# A Nanobody on a Basic, Strand-Lined Face of Gar1

The target is Gar1 from Thermoprotei, a protein of the H/ACA particles that modify RNA. The binder is a nanobody, whose three variable loops (CDR1, CDR2 and CDR3) do most of the touching. Every structure and every outcome described here is computed; nothing has been measured at the bench.

Target: MMRLGRILTVTRNKNAIVRIKGKIDIGLKVYDEKMREIGFIADIIGPVKSPYAVIKVNTSKISLNSLMGKIVYVKKNYRWRR

Starting binder: QVQLVESGGGLVQAGGSLRLSCAASGFTVSDDDMYWYRQAPGKEREWVAAIFVNLGSIEYADSVKGRFTISRDNAKNTVYLQMNSLKPEDTAVYYCYVLLDGRYWGQGTQVTVSA

Predicted structure:
């Protein structure tokens, strides 16, 4: 598990916004600190050196407001082509 | 029904200004983050500007910072992009964008900046 960042805000359309420090691929699944899947990276926006990740949250099991201020994570694929 | 319609594009000399509009329907612009993107011929679509509603912040791509201003008029349900000090490199089709239950793009408006 790799730390993605802290949820800065959520929107009425079930999006959560995280400031990120590195390059993150769209489509990666996002997890909370208890390793529960909460959604996926739907978009990367903002400056190249300081982007935001936009997470589409799956609210069928997770209250959107409960994510405010929480740290969220992604899995990295260990299998490199090198 | 979600719809985004861009307007205000055209031909302008370098150093000139244009104001783009994005009229929205099917959702309220004051409730959601709104974005501008552009696509130059032969290039991938690139992000230009964003209004983050709940963060209360506005962000710009480095290439346009200080020259472009994103704003909105909630009464008209419209987002704007004021483009000043235009350069030939700004030539592109400009799109507004919103992420709701899915991704929604406008049809785009052409901006052409002549040397």
């Amino acid at each position: 598990m790799m730390r993605l960042g802290r949820i800065l805000t959520v929107t009425r359309n079930k999006n959560a916004i995280v400031r990120i420090k590195g390059k993150i691929d769209i489509g990666l699944k996002v997890y909370d600190e208890k390793m529960r899947e909460i959604g996926f990276i739907a978009d990367i926006i903002g400056p190249v050196k300081s982007p935001y990740a936009v997470i589409k949250v799956n609210t069928s099991k997770i209250s959107l407001n409960s994510l405010m201020g929480k740290i969220v994570y992604v899995k990295k694929n260990y299998r490199w082509r090198r | 029904q979600v719809q985004l319609v861009e307007s205000g594009g055209g031909l302008v000399q370098a150093g000139g200004s244009l104001r783009l509009s994005c009229a929205a329907s099917g959702f309220t612009v004051s409730d959601d983050d709104m974005y501008w993107y552009r696509q130059a011929p032969g290039k991938e679509r690139e992000w230009v500007a964003a209004i983050f509603v709940n963060l209360g912040s506005i962000e710009y791509a480095d290439s346009v910072k200080g020259r472009f201003t994103i704003s909105r008029d909630n009464a008209k349900n419209t987002v704007y992009l004021q483009m000043n000090s235009l350069k030939p490199e700004d030539t592109a089709v400009y799109y507004c964008y919103v992420l709701l239950d899915g991704r929604y793009w406008g049809q785009g408006t052409q901006v052409t900046v002549s040397a």

Residues are numbered sequentially along each chain as shown.

The site poses a mixed problem. Target residues Thr9, Thr11, Asn13 and Asn15 offer polar groups that want hydrogen-bonding partners. Target Leu8, Ile45, Pro47, Tyr52 and Val54 offer greasy surface that wants to be covered. Arg12, Arg19 and Lys56 make the target strongly basic, with Asp43 as an acidic exception.

The starting binder answers with Asp31 and Asp32 in CDR1, facing Arg12 and Asn13. Phe52, Leu55 and Glu59 in CDR2 reach Tyr52, Leu8 and Arg19 among others, while Tyr97, Leu99, Leu100 and Arg103 in CDR3 cover Asp43, Asn15, Asn13 and Ala42. Framework Trp47 lies over Gly46 and Pro47.

Each round modifies the current template, which changes only when a variant is predicted to surpass it.

## 1. Round 1: p.Asn54Gly

Binder Asn54, in CDR2, rests against target Thr9, and its side chain hydrogen-bonds to the backbone of Val10. Glycine removes that side chain altogether. Predicted call: the replacement enhances binding. Gly54 now only grazes Thr9, but binder Asp32 gains hydrogen bonds to Thr11 and Asn15. Perhaps the smaller residue lets the neighboring loops settle closer. Gly54 enters the template.

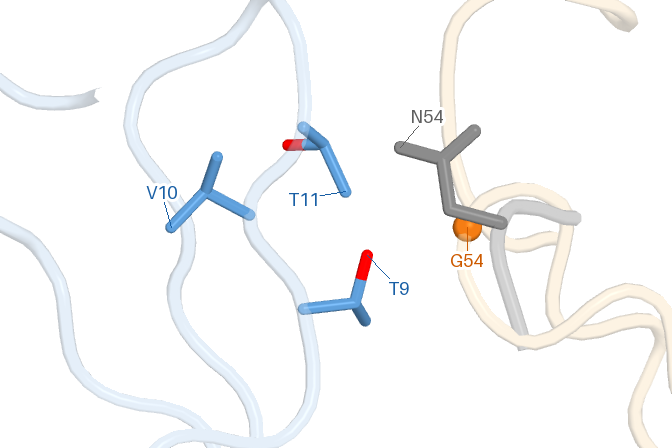
Close-up of p.Asn54Gly near target Thr9, Val10 and Thr11, with the old side chain gray, the new one orange and the target's residues blue. Each close-up shows one of several predicted models, with close polar atoms joined by dashes; some don't hold up in repeat predictions, and the text doesn't count them.

## 2. Round 2: p.Asp32Asn

Binder Asp32, in CDR1, hydrogen-bonds to target Thr11, Asn13 and Asn15. Asparagine keeps nearly the same size but gives up the negative charge. Once it is introduced, the modelled interaction between binder and target weakens. Asn32 holds on to Asn13 alone, and Leu100 loses its contact with that same residue, though Phe52 and Val53 pick up Ile17 and Thr11. The lost charge may matter on so basic a target. Asp32 stays.

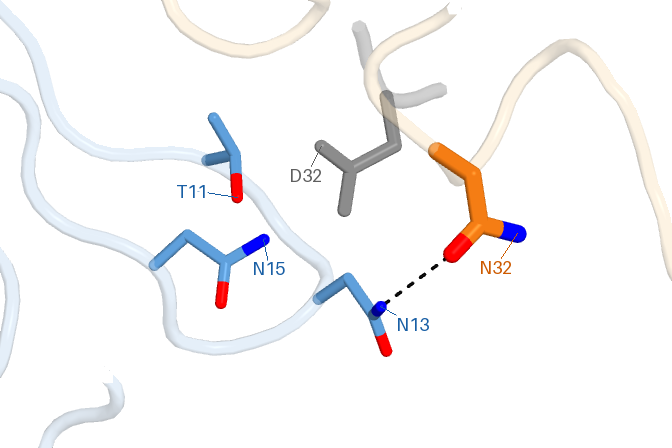
Close-up of p.Asp32Asn with target Thr11, Asn13 and Asn15.

## 3. Round 3: p.Leu100Glu + p.Arg103Ser

Both replacements fall in CDR3. Leu100 covers target Asn13, and its backbone hydrogen-bonds to Lys56; the Arg103 side chain hydrogen-bonds to the backbone of Ala42. The double variant is thought to leave this binder far less able to bind the target. The model cannot place it reliably, so there are no new contacts to interpret. Exchanging a greasy side chain for a charged one and a long one for a short one could each hurt, and the pair cannot be separated. The template is unchanged.

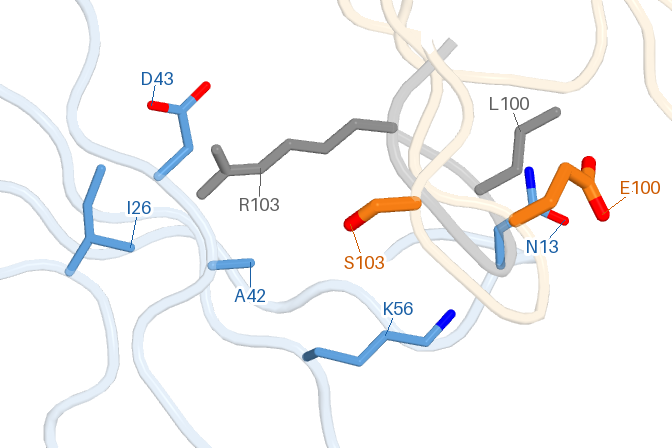
Close-up of p.Leu100Glu + p.Arg103Ser with target Asn13, Ile26, Ala42, Asp43 and Lys56.

## 4. Round 4: p.Asp101Glu + p.Arg103Lys

Binder Asp101, in CDR3, has only a glancing contact with target Lys56, while Arg103 hydrogen-bonds to the backbone of Ala42. Each replacement preserves charge. The double variant, by prediction: no gain, no loss. Glu101 still just brushes Lys56, and Lys103 recovers the bond to Ala42. Like has replaced like, which probably explains the indifference. Neither change is carried forward.

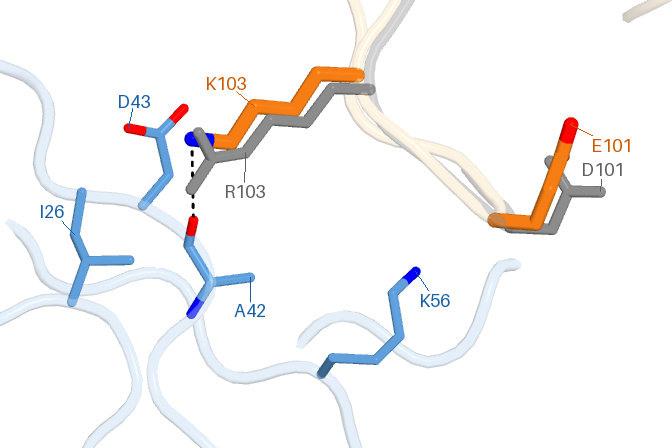
Close-up of p.Asp101Glu + p.Arg103Lys with target Ile26, Ala42, Asp43 and Lys56.

## 5. Round 5: p.Asp33Glu + p.Leu100Ile

Binder Asp33, in CDR1, lightly touches target Thr11 and Ile17. Leu100 covers Asn13 and hydrogen-bonds through its backbone to Lys56. For p.Asp33Glu + p.Leu100Ile / the target, the prediction is unfavorable. The variant's pose is too uncertain to show what either new side chain does. Glutamate is longer than aspartate and may fit poorly, but this round alone cannot assign the fault. The template stands.

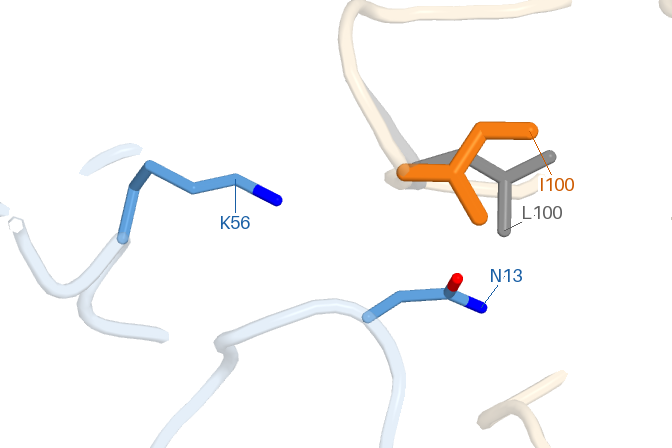
Close-up of p.Leu100Ile, from the double replacement, with target Asn13 and Lys56.

## 6. Round 6: p.Glu59Met

Binder Glu59, late in CDR2, forms a salt bridge with target Arg19 and both hydrogen-bonds to and lies against Tyr52. Methionine is of similar length but uncharged. The model says p.Glu59Met greatly weakens the interface with the target. No trustworthy placement emerges for Met59. It cannot form a salt bridge with Arg19, a likely part of the cost. Glu59 is retained.

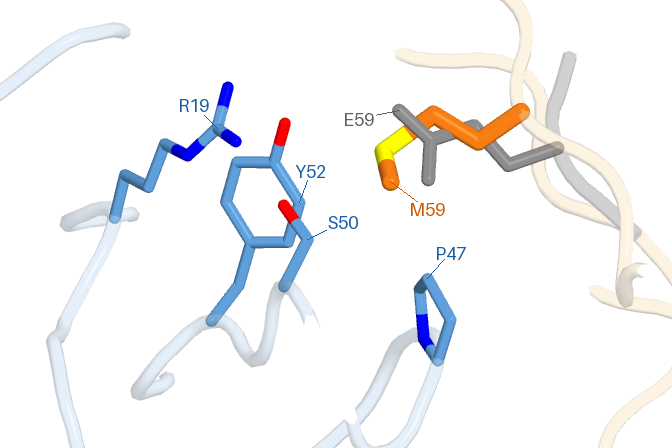
Close-up of p.Glu59Met with target Arg19, Pro47, Ser50 and Tyr52.

## 7. Round 7: p.Asp32Gly

Position 32 returns, now with its side chain deleted. In the template, Asp32 hydrogen-bonds to target Thr11, Asn13 and Asn15 and lies against the first two. Predicted call: the replacement sharply reduces binding. The model does not settle on a dependable position for Gly32. With no side chain, glycine can supply neither the charge nor the side-chain hydrogen bonds of aspartate, which plausibly accounts for the loss. Asp32 remains.

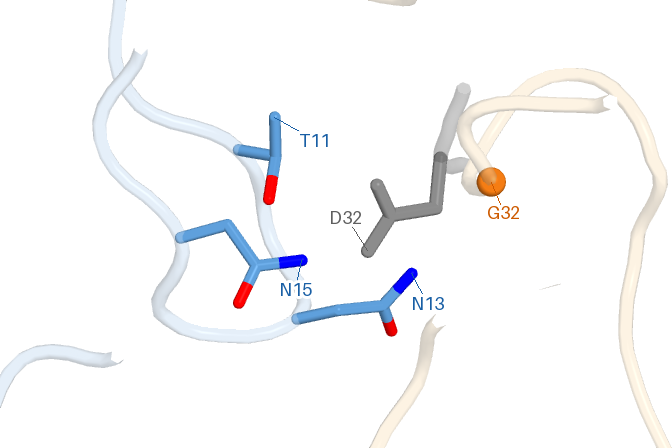
Close-up of p.Asp32Gly with target Thr11, Asn13 and Asn15.

## 8. Round 8: p.Leu100Ile

Here the CDR3 half of round 5 is tried alone. Leu100 covers target Asn13, and its backbone hydrogen-bonds to Lys56. Once isoleucine is introduced, the predicted interaction between binder and target persists unaltered. Ile100 reproduces both contacts, as might be expected of a greasy side chain of equal size. This makes p.Asp33Glu, alone or in combination, the likelier source of the earlier loss. Leucine stays in the template.

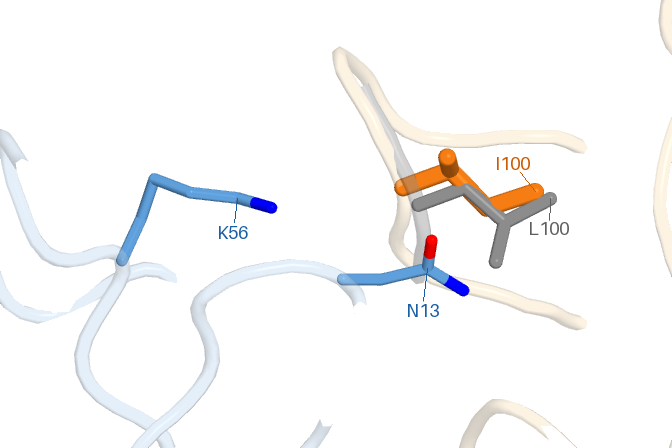
Close-up of p.Leu100Ile, tried alone, with target Asn13 and Lys56.

## 9. Round 9: p.Asp32Arg

The same CDR1 aspartate, with its hydrogen bonds to target Thr11, Asn13 and Asn15, now gives way to a long, positively charged side chain. The p.Asp32Arg variant is thought to leave this binder far less able to bind the target. Arg32 has no pose worth reading. Reversing the charge against a basic target probably brings repulsion, and the added bulk may not fit. The template keeps Asp32.

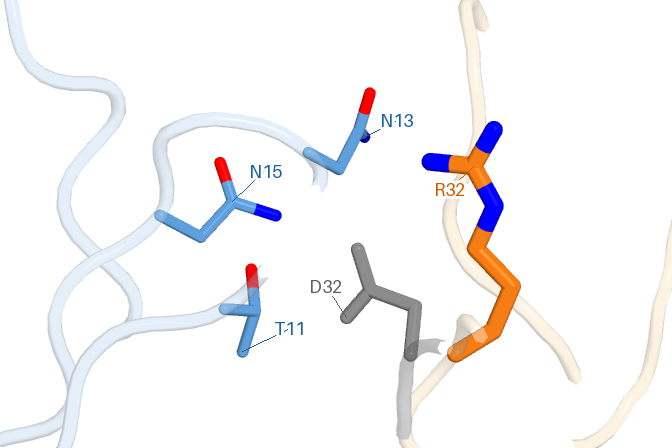
Close-up of p.Asp32Arg with target Thr11, Asn13 and Asn15.

## 10. Round 10: p.Leu99Ile

Binder Leu99, in CDR3, hydrogen-bonds through its backbone to target Asn15 and lies against Asn15 and Val54. Isoleucine has the same size and greasiness but branches nearer the backbone. The p.Leu99Ile variant, by prediction: keeper; binds the target far better. Ile99 keeps the backbone bond and the contact with Val54, while Arg103 loses its bond to Ala42. These contacts do not explain so large a gain; a better-fitting shape is only a guess. Ile99 joins Gly54 in the template.

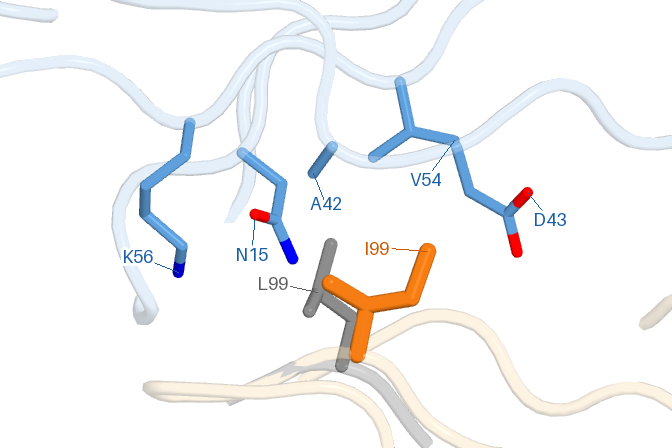
Close-up of p.Leu99Ile with target Asn15, Ala42, Asp43, Val54 and Lys56.

## 11. Round 11: p.Asp32Asn

The replacement from round 2 is repeated on the new template, where Asp32 hydrogen-bonds to target Thr11, Asn13 and Asn15 and also to the backbone of Asn13. For p.Asp32Asn / the target, the prediction is no effect. Asn32 keeps only a hydrogen bond to Asn13, so the contact list would suggest a loss that the prediction does not show. Asparagine's cost seems to depend on its surroundings. Asp32 stays.

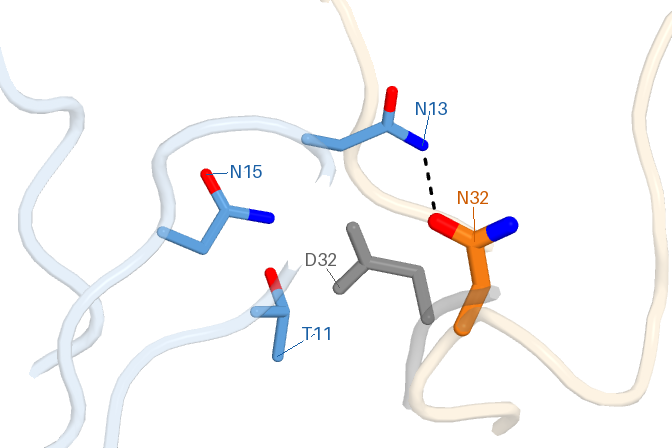
Close-up of p.Asp32Asn on the later template, with target Thr11, Asn13 and Asn15.

## 12. Round 12: p.Leu55Arg

Binder Leu55, in CDR2, nestles against target Leu8, Thr9 and Tyr52. The model says p.Leu55Arg weakens the interface with the target. Arg55 finds no lasting partner there. Phe52, Val53 and Ile99 gain contacts with Ile17, Thr11 and Asp43, yet these do not compensate. A charged side chain is probably a poor substitute in a largely greasy contact. Leu55 is kept.

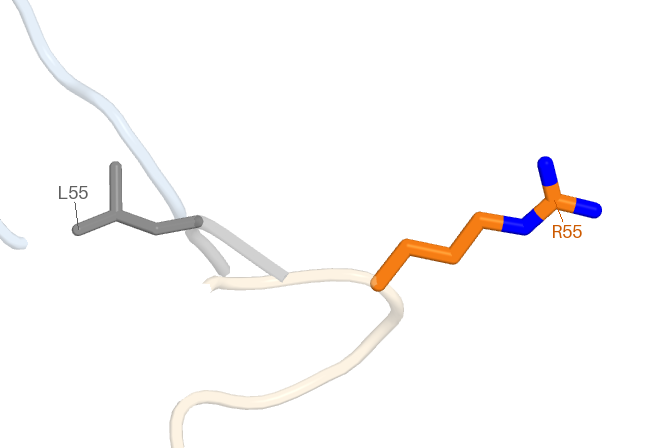
Close-up of p.Leu55Arg, with the old binder laid onto the new pose and no target residue close enough to be drawn.

## 13. Round 13: p.Gly54Ser

In the template, binder Gly54 hydrogen-bonds through its backbone to target Thr9. Serine adds a small polar side chain. Predicted call: the replacement reduces binding. Ser54 keeps the backbone bond and rests against Thr9, and Arg103 gains a salt bridge with Asp43. But Asp32 loses Thr11 and its bond to the backbone of Asn13. Even a small side chain may crowd this spot. Gly54 remains.

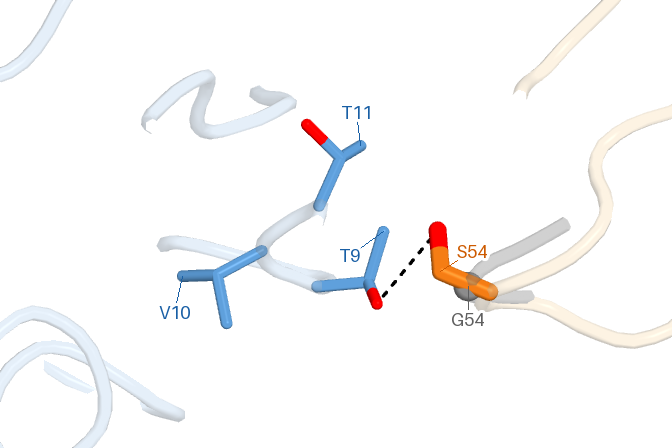
Close-up of p.Gly54Ser with target Thr9, Val10 and Thr11.

## 14. Round 14: p.Glu59Met

Methionine is tried again at position 59, this time beside Ile99. Glu59 still bridges to target Arg19 and contacts Tyr52. Once p.Glu59Met is introduced, the modelled interaction between binder and target weakens severely. Again Met59 cannot be located with any assurance. The result matches round 6, and the same inference holds: an uncharged side chain cannot replace the salt bridge. The template is unaltered.

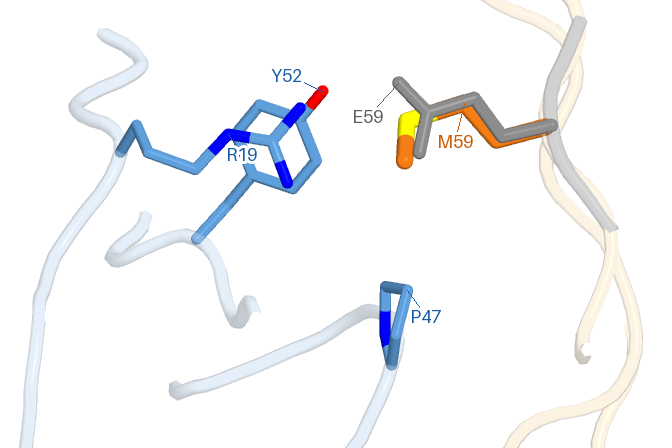
Close-up of p.Glu59Met, with the variant laid onto the earlier design's pose, near target Arg19, Pro47 and Tyr52.

## 15. Round 15: p.Arg103Leu

Binder Arg103, at the end of CDR3, now makes only slight contact with target Ile26, Ala42 and Asp43. The p.Arg103Leu variant is thought to leave this binder just as able to bind the target. Leu103 skims Ala42, and Asp32 loses its bond to the backbone of Asn13. With so little contact at position 103 to begin with, there is probably little to lose. Arginine stays for now.

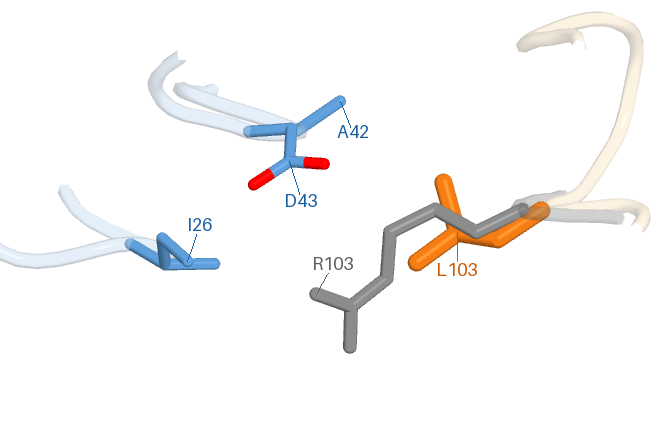
Close-up of p.Arg103Leu with target Ile26, Ala42 and Asp43.

## 16. Round 16: p.Gly54Glu + p.Leu55Ile

Two CDR2 neighbors change together. Gly54 hydrogen-bonds through its backbone to target Thr9; Leu55 lies against Leu8, Thr9 and Tyr52. The double variant, by prediction: drop; binds the target far worse. Neither new side chain can be positioned with confidence. Glutamate's bulk at a spot where serine also fared poorly is a reasonable suspect, but Ile55 is never tested alone. Both original residues stay.

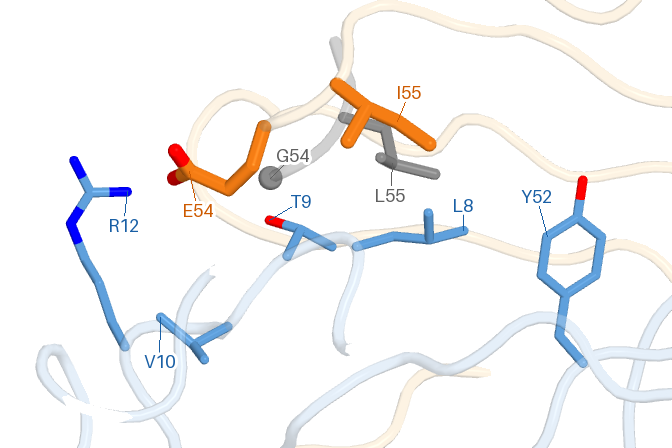
Close-up of p.Gly54Glu + p.Leu55Ile with target Leu8, Thr9, Val10, Arg12 and Tyr52.

## 17. Round 17: p.Ser57Ile + p.Arg103Lys

Binder Ser57, in CDR2, has no lasting contact with the target, and Arg103 has only slight ones with Ile26, Ala42 and Asp43. For p.Ser57Ile + p.Arg103Lys / the target, the prediction is favorable. Ile57 lightly meets Tyr52, and the Lys103 side chain hydrogen-bonds to the backbone of Ala42. Trp47 gains Ile45 as Phe52 loses it. Added greasy surface and the regained bond may both help, but the pair cannot be divided. Both replacements enter the template.

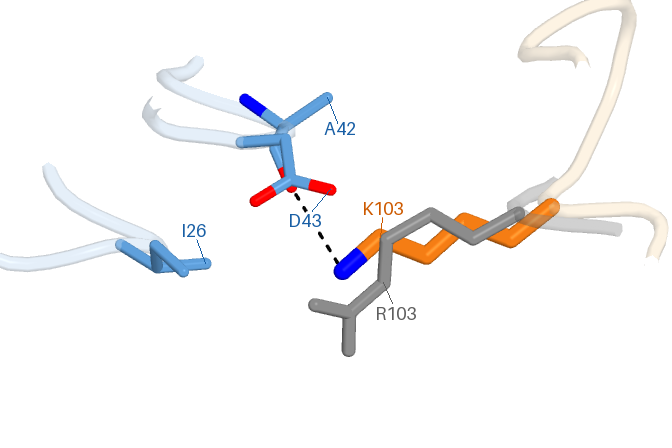
Close-up of p.Arg103Lys, from the double replacement, with target Ile26, Ala42 and Asp43.

## What this target wants from a binder

The overall best design is this last template, carrying p.Asn54Gly, p.Ser57Ile, p.Leu99Ile and p.Arg103Lys. It is predicted to bind far better than the starting binder.

Final binder: QVQLVESGGGLVQAGGSLRLSCAASGFTVSDDDMYWYRQAPGKEREWVAAIFVGLGIIEYADSVKGRFTISRDNAKNTVYLQMNSLKPEDTAVYYCYVILDGKYWGQGTQVTVSA

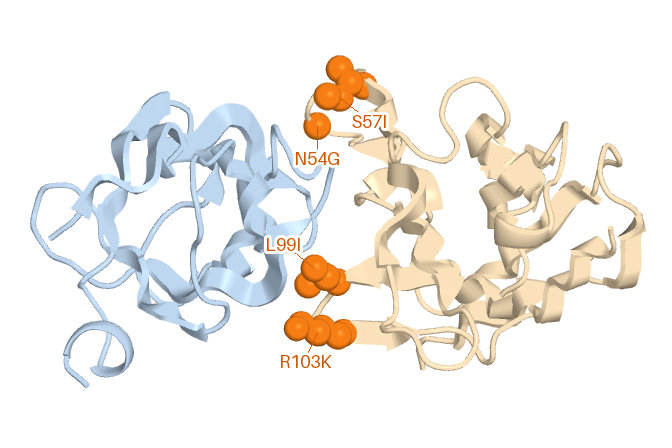
The whole final complex, with the target pale blue, the binder pale orange and the side chains that differ from the start shown as orange spheres.

The predictions favor acidity where the binder meets the target's polar and basic groups. At position 32, aspartate is the safest choice: asparagine is costly on one template and neutral on another, while glycine and arginine are strongly disfavored. Position 59 wants glutamate, since methionine fails badly on both templates. Asp31, paired with target Arg12, fits the same pattern but is never varied.

CDR3 wants greasy side chains at its tip. Isoleucine is strongly preferred over leucine at position 99, for reasons the contacts leave open, whereas position 100 accepts either. Glutamate at 100 appears only in a failed pair, so its own cost is unknown.

In CDR2, position 54 favors glycine over asparagine and serine; glutamate there is suspect, though tested only alongside Ile55. Position 55 favors leucine over arginine. Isoleucine at 57 is promising but unproven by itself. Position 103 is tolerant: leucine is neutral, and lysine is neutral or better in company.

Tyr35, Trp47, Phe52 and Tyr97 supply aromatic contacts throughout, but they are untested and best left alone until varied. What the predictions advise against, above all, is discarding the acids at 32 and 59, putting a positive charge at 32 or 55, or adding a side chain at 54.